# Nanobody edits against an archaeal MoaD family protein

The target is a MoaD family protein from Archaea.

Target sequence: MTSIVFRTFGNISAITKQNQMSMEFEGCTAEDFLNKLIEEFGEDMKKILFPGGSLSDLIFILINGRNIEGLEGLETKIKDGDTVSVLPMTAGG

Starting nanobody, numbered sequentially along the chain: DVQLQESGGGLVQAGGSLRLSCAASGSIDSIIAFGWWRQAPGKEREFVARILRDGGSRLADSVKGRFTISIDSAENTLALQMNRLKPEDTAVYYCFAFDEEEYWGQGTQVTVSS

Computed backbone of the complex, before any changes:
Amino acid sequence: MTSIVFRTFGNISAITKQNQMSMEFEGCTAEDFLNKLIEEFGEDMKKILFPGGSLSDLIFILINGRNIEGLEGLETKIKDGDTVSVLPMTAGG
Amino acid sequence: DVQLQESGGGLVQAGGSLRLSCAASGSIDSIIAFGWWRQAPGKEREFVARILRDGGSRLADSVKGRFTISIDSAENTLALQMNRLKPEDTAVYYCFAFDEEEYWGQGTQVTVSS
């Protein structure tokens, strides 16, 4: 179990009904965390994160302020106490 | 407070090229990503490209291989190089910046004639 602070923005916050929440998930990677989000929040979350089956070009995932694209992508390790932000570029949405 | 001003739009024949620029000013040190969106008449706003301050760039599938996004940190300008333009690329192009808030330019018209 990895324990993190999840920060939400835009249409992600509309699904979670919160701007920030504590979460626990099985595993240790960014991919494991995103799978947990889909498990918790269902198809609406899945459609935002993986609209074509791969991570959306409009979604940024930051671990302690660092974008996973500059790290190991979806294989990036998340540690207990990390802050994970999921940022959508929704063009006003 | 971030201000974005686009330039470089215009009329061009199919197969031609244009280079759009976006000058960014204000509190831009916190910006995570810059990008371009476009809106054609009667259509929804469409993602074109974005570039991360600390990472790579991504382009929409419809423009991959034809468009290139770049940023000049010394001049705080974002550029979109558009090659092999098609009539379907006709739209108002908006410069975009993001730092947890979304900032938009006024848009610049690109018209591609047959």

All structures and outcomes here come from computation, and none reflects a measured affinity.

## The loops facing target F60, E69 and T90

If R50F+L52W+R58N were made in the starting binder, the first incumbent, predicted binding would probably be severely compromised. In the incumbent's CDR2, R50 and L52 rest against target F60, R50 forms a salt bridge with target E69, and R58 pairs with target D57 and E69. The mutant has no reliable pose. Removing both arginines from this acidic patch is a plausible cause, although the bulky tryptophan may also contribute.

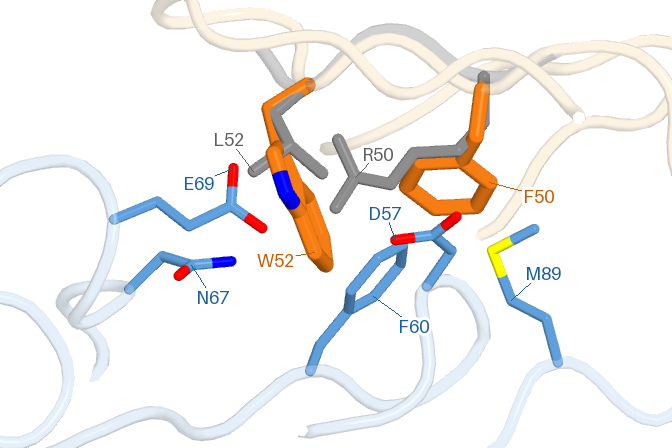
L52W and R50F, overlaid on the earlier pose, near target D57, F60, E69 and M89, with old side chains gray, new ones orange and target residues blue. In every panel, a dashed line is a polar contact in that particular model; the text follows the consensus of the predictions, so the two can differ.

In the predictions, R50P+L52V+F98Y appears to compromise binding, and the mutant's placement is uncertain. Proline cannot reproduce the salt bridge of R50, and valine has less reach than L52. In CDR3, tyrosine adds a hydroxyl to a ring that lies against hydrophobic target F60 and L87. Any of these could be costly.

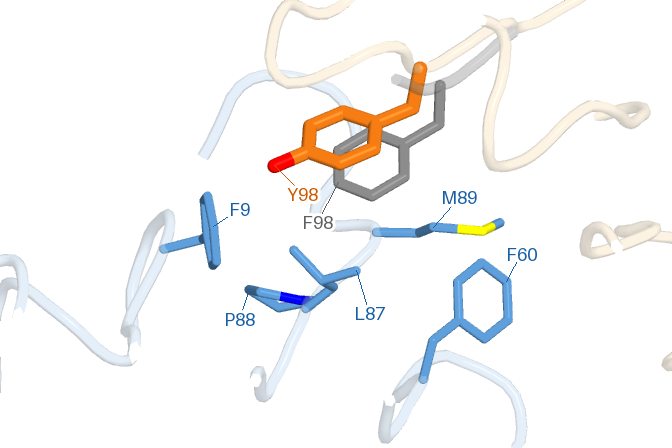
F98Y, overlaid on the earlier pose, near target F9, F60, L87 and M89.

Were the binder to take on L59R+E102W, the expected result would be a loss of binding. Binder L59 in CDR2 only grazes target D57, whereas E102 in CDR3 hydrogen-bonds to target T90 and to the backbone of T90 and G92. No dependable pose emerges. Tryptophan may be too bulky beside this loop, but its effect cannot be separated from that of L59R.

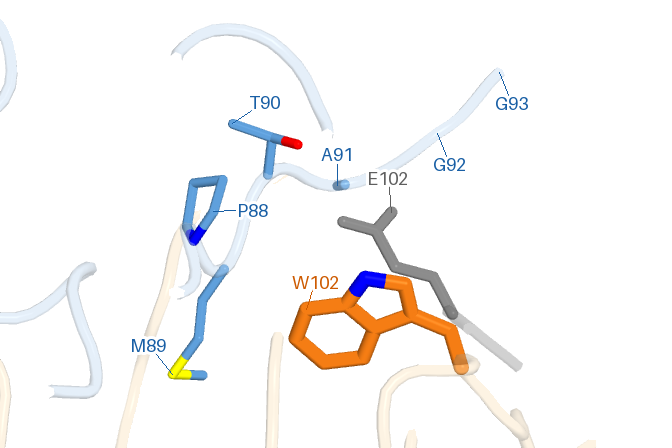
E102W beside target M89, T90, A91 and G92.

With R50K+F98Y+E102P, predicted binding would probably be much weaker. Lysine keeps the charge of binder R50 but lacks its flat guanidinium group, which can both pair with target E69 and lie against target F60. Proline removes the hydrogen-bonding side chain at binder position 102 and constrains CDR3. With several edits and no trustworthy pose, the mutant leaves open whether lysine alone would serve.

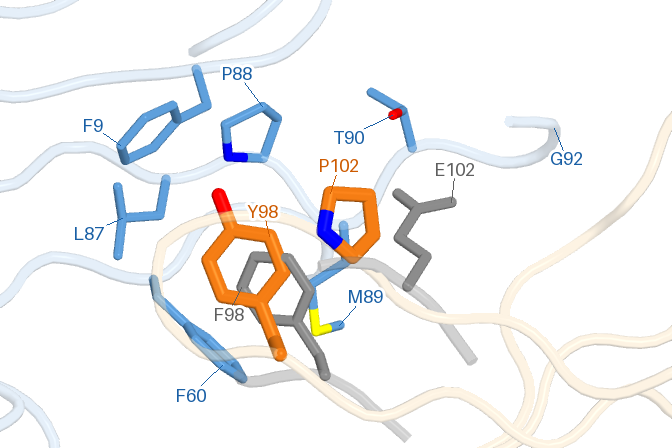
F98Y and E102P near target F60, L87, M89 and T90.

As modelled, I32Y+A33W+E100R appears to compromise binding heavily, leaving no settled pose. Binder I32 and A33 in CDR1 both touch target F60, where large rings may not fit. Binder E100 in CDR3 forms a salt bridge with target R7 and lies against target F9 and L87, so arginine there would be expected to turn attraction into repulsion.

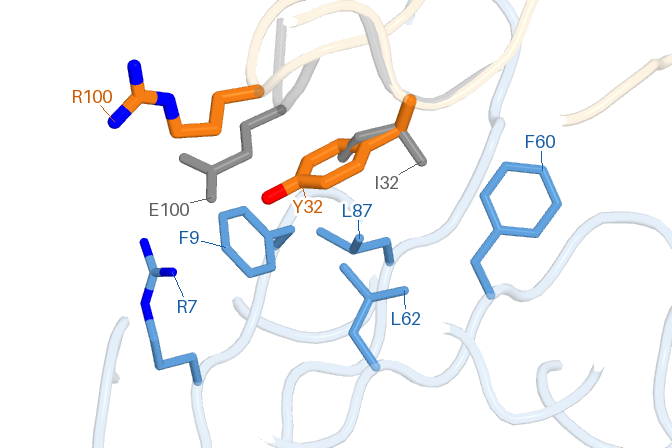
I32Y and E100R, overlaid on the earlier pose, near target R7, F9, F60 and L87.

Were the binder to carry G56P+R58Q+L59I, the predicted result would be weaker binding. Of these CDR2 residues, G56 has no lasting contact and L59 only a marginal one, while R58 forms salt bridges with target D57 and E69. Neutral glutamine cannot replace that charge, though proline could also distort the loop. The mutant cannot be placed with confidence.

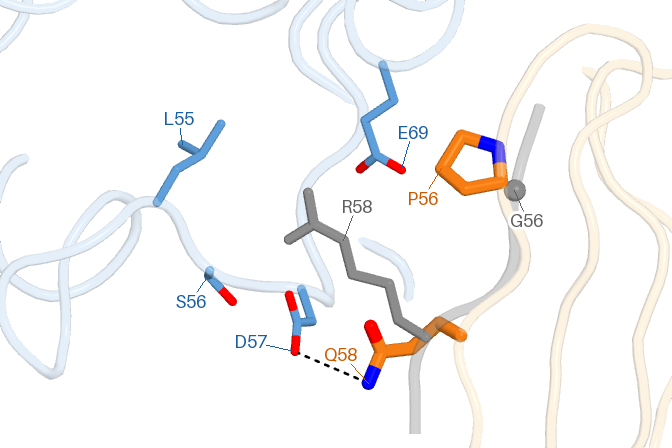
R58Q and G56P near target S56, D57 and E69.

## The rim of the interface

If S30N+S57A were made, predicted binding would probably be untouched. Neither binder position, 30 in CDR1 or 57 in CDR2, holds a contact with the target before or after. Small changes at these sites seem tolerated, and the incumbent stays.

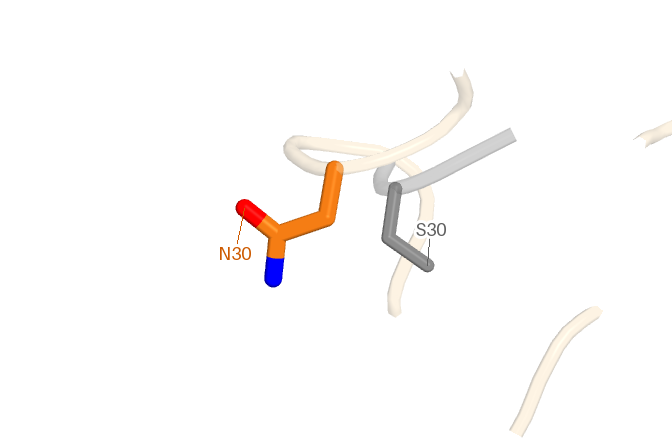
S30N, with no target residue close enough to draw.

In the computed comparison, I28L+R53P+G56I appears to boost binding. Binder position 56 in CDR2, formerly a glycine without a steady partner, now sets an isoleucine against target E69, whose aliphatic stem offers some nonpolar surface. This added packing may explain the gain. Positions 28 in CDR1 and 53 in CDR2 still make no regular contact, although P53 could help by stiffening the loop. All three edits enter the incumbent.

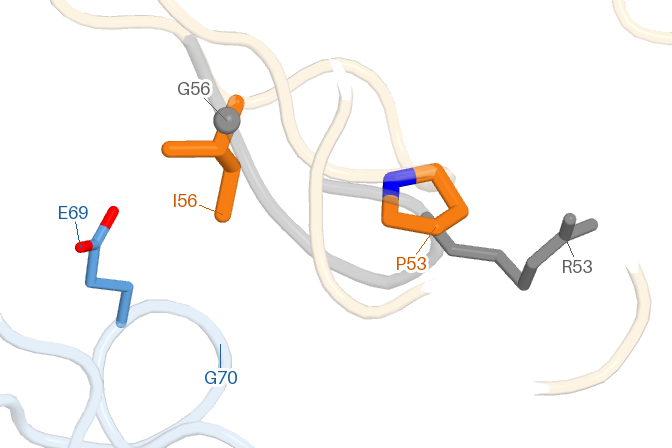
G56I and R53P near target E69 and G70.

Were the new incumbent to take on S57A+E101R, the expected result would be no real change in binding. Neither binder position engages the target in either form, so even a charge reversal in CDR3 seems to matter little. Neighbouring binder E102 gains contact with target A91 without evident benefit, and the edits are not kept.

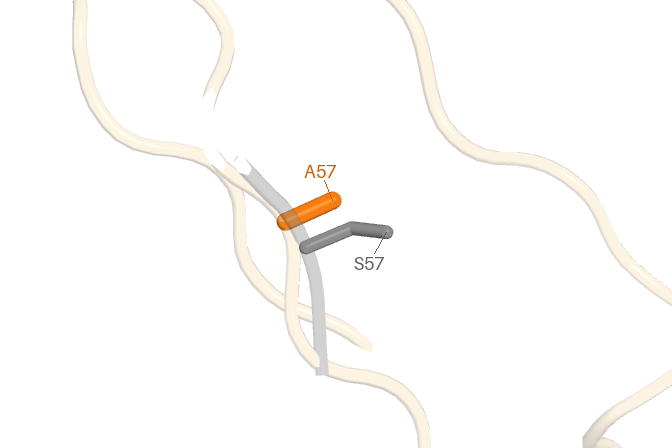
S57A, with no target residue near enough to show.

With S30N+D54S+E102N, predicted binding would probably stay about the same. Binder E102 hydrogen-bonds to target T90 and to the backbone of T90 and A91, and asparagine keeps only the link to the T90 backbone. Framework W37 gains contact with target T90, while binder positions 30 and 54 remain unengaged. The charge at position 102 thus seems dispensable. The incumbent is unchanged.

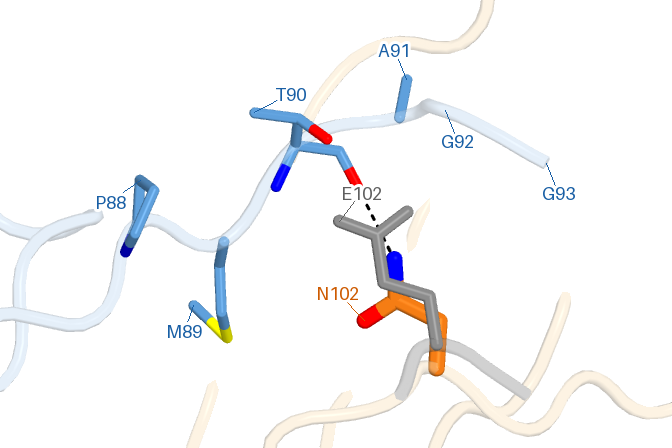
E102N beside target M89, T90, A91 and G92.

## CDR3 and the target's hydrophobic face

According to the predictions, L52K+F96Y+E100Y appears to compromise binding sharply. Lysine puts a charge where binder L52 meets target F60 and E69, and F96Y adds a polar group to the CDR3 ring touching target M89. E100Y gives up the carboxylate that pairs with target R7. No reliable pose remains to show which matters most.

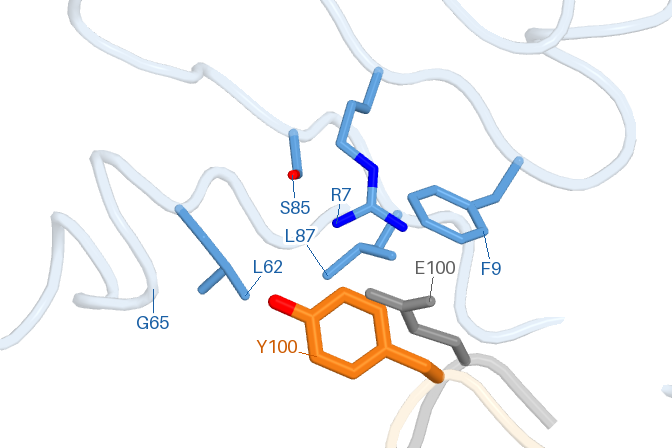
E100Y near target R7, F9, L62 and L87.

Were the binder to acquire R50F+F98M, the modelled result would be a large loss of binding, again without a credible pose. Phenylalanine at binder position 50 might still cover target F60 but cannot form a salt bridge with target E69. Flexible methionine replaces the F98 ring, which spans target F60, L87 and M89 in the incumbent. Hydrophobic character alone seems insufficient at one or both sites.

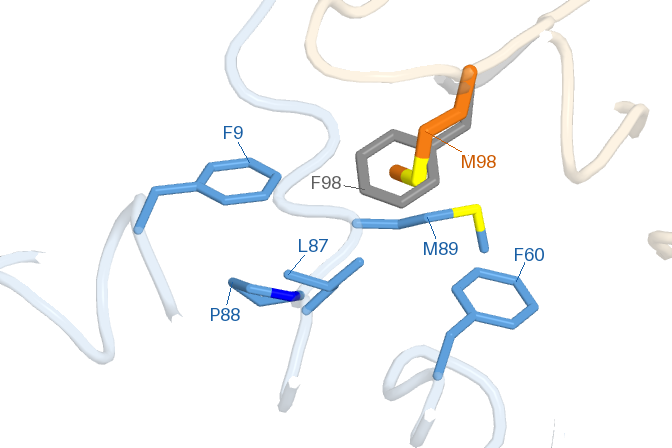
F98M, overlaid on the earlier pose, near target F60, L87 and M89.

If E101R+E102M were made, predicted binding would probably be improved. Binder position 102 trades its hydrogen bonds to target T90 and A91 for packing against target M89. Framework W37 gains contact with target T90 and framework F47 with target M89, although binder E100 loses its salt bridge with target R7. R101 has no steady partner and was part of a neutral mutant earlier, so nonpolar contact by M102 is the likelier, though not isolated, cause. Both edits are carried forward.

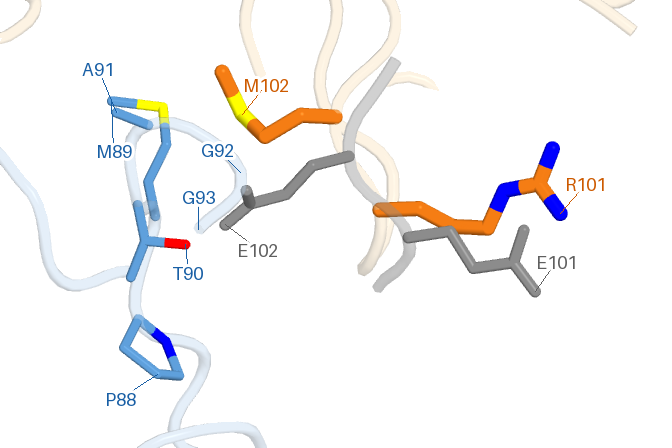
E102M and E101R near target P88, M89, T90 and A91.

In the models, E100D+M102L appears to compromise binding severely. The shorter aspartate still touches target F9 but no longer reaches target L87. Binder L102 keeps target M89 and adds T90, while framework W37 loses T90. The incumbent already lacks the salt bridge to target R7, so the decline may instead reflect lost packing at position 100, a poorer fit of branched leucine, or both.

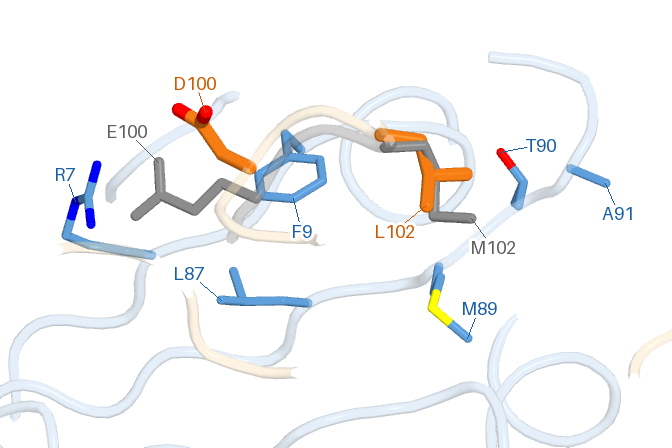
M102L and E100D near target F9, L87, M89 and T90.

## The loops near target G70, L62 and R7

Were the binder to take on S30N+F34Y+D54E, the predicted result would be an improvement in binding. Binder positions 30 and 34 in CDR1 make no steady contact before or after, and position 54 in CDR2 loses a faint touch on target G70. These contacts do not explain the gain. Elsewhere, binder E100 recovers its salt bridge with target R7, which suggests an indirect effect. The mutant becomes the incumbent.

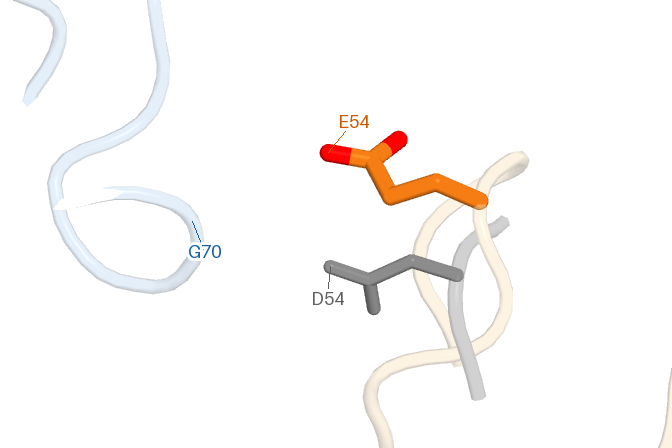
D54E near target G70.

If I32F+L52I+R58M were made, predicted binding would probably be badly compromised. Binder F32 keeps target F60 and L62 and adds L87, while I52 keeps target F60 and N67 but loses E69. Binder M58 still lies against target D57 but forms no salt bridge with it or with E69. The weakened hold on the acidic patch may outweigh the extra hydrophobic contact, if that contact helps at all.

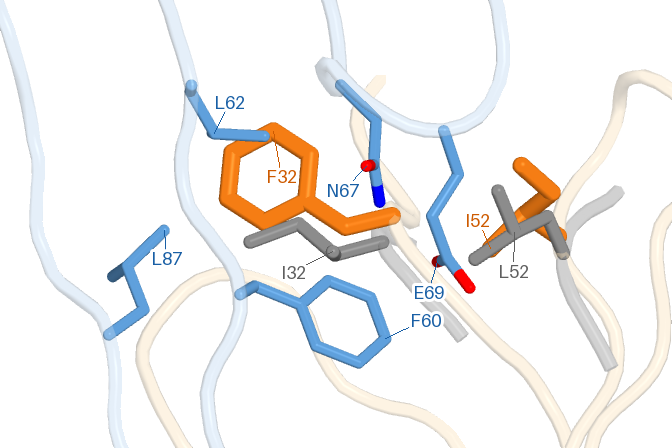
I32F and L52I near target F60, L62, N67, E69 and L87.

As computed, A33S+R50E+E100D appears to weaken binding greatly, and no clear pose is found. Serine brings a hydroxyl to the binder's contact with target F60, and R50E places a negative charge opposite target E69. Aspartate shortens the side chain that reaches target R7, F9 and L87. Charge repulsion is a likely contributor, but the edits are not tested separately.

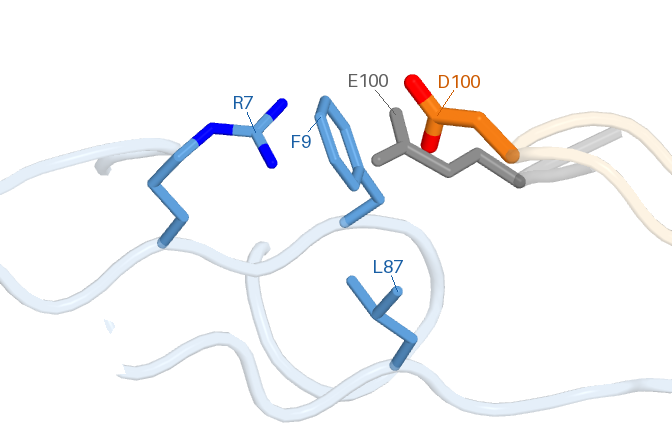
E100D, overlaid on the earlier pose, near target R7, F9 and L87.

## What the target wants from a binder

The best design carries I28L+S30N+F34Y+R53P+D54E+G56I+E101R+E102M. It is predicted to bind far better than the starting nanobody, with moderate confidence in the modelled interface.

Final sequence: DVQLQESGGGLVQAGGSLRLSCAASGSLDNIIAYGWWRQAPGKEREFVARILPEGISRLADSVKGRFTISIDSAENTLALQMNRLKPEDTAVYYCFAFDERMYWGQGTQVTVSS

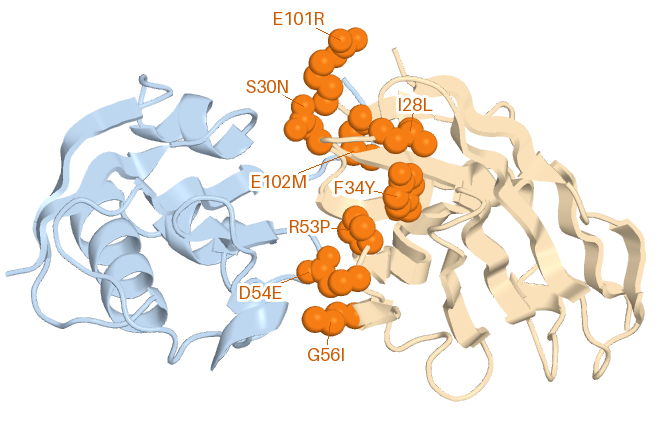
The final complex, with the target pale blue, the binder pale orange and side chains that differ from the start as orange spheres.

The predictions favor nonpolar cover for the target's hydrophobic face. Binder I32, A33 and L52 supply compact aliphatic side chains around target F60, while F98 spans target F60, L87 and M89, and F96 also meets M89. Framework W37, R45, F47 and W104 contact the region of target L58 and M89 to A91, but are never edited, so their preferences are unknown.

The predictions also favor complementary charges: arginines at binder positions 50 and 58 for the acidic patch of target D57 and E69, and glutamate at 100, long enough to reach target R7 and L87. Every mutant that alters binder position 32, 33, 50, 52, 58, 96, 98 or 100 fares worse, though always with several edits at once.

The predicted gains come with edits around this core, notably isoleucine at binder position 56 against target E69 and methionine at 102 against target M89. The choice of side chain may matter even there, since mutants with proline at 56, or with tryptophan, proline or leucine at 102, fare worse. On these predictions, a design should avoid neutralizing or reversing the paired charges, shortening E100, and adding bulk or polar groups against target F60 and L87.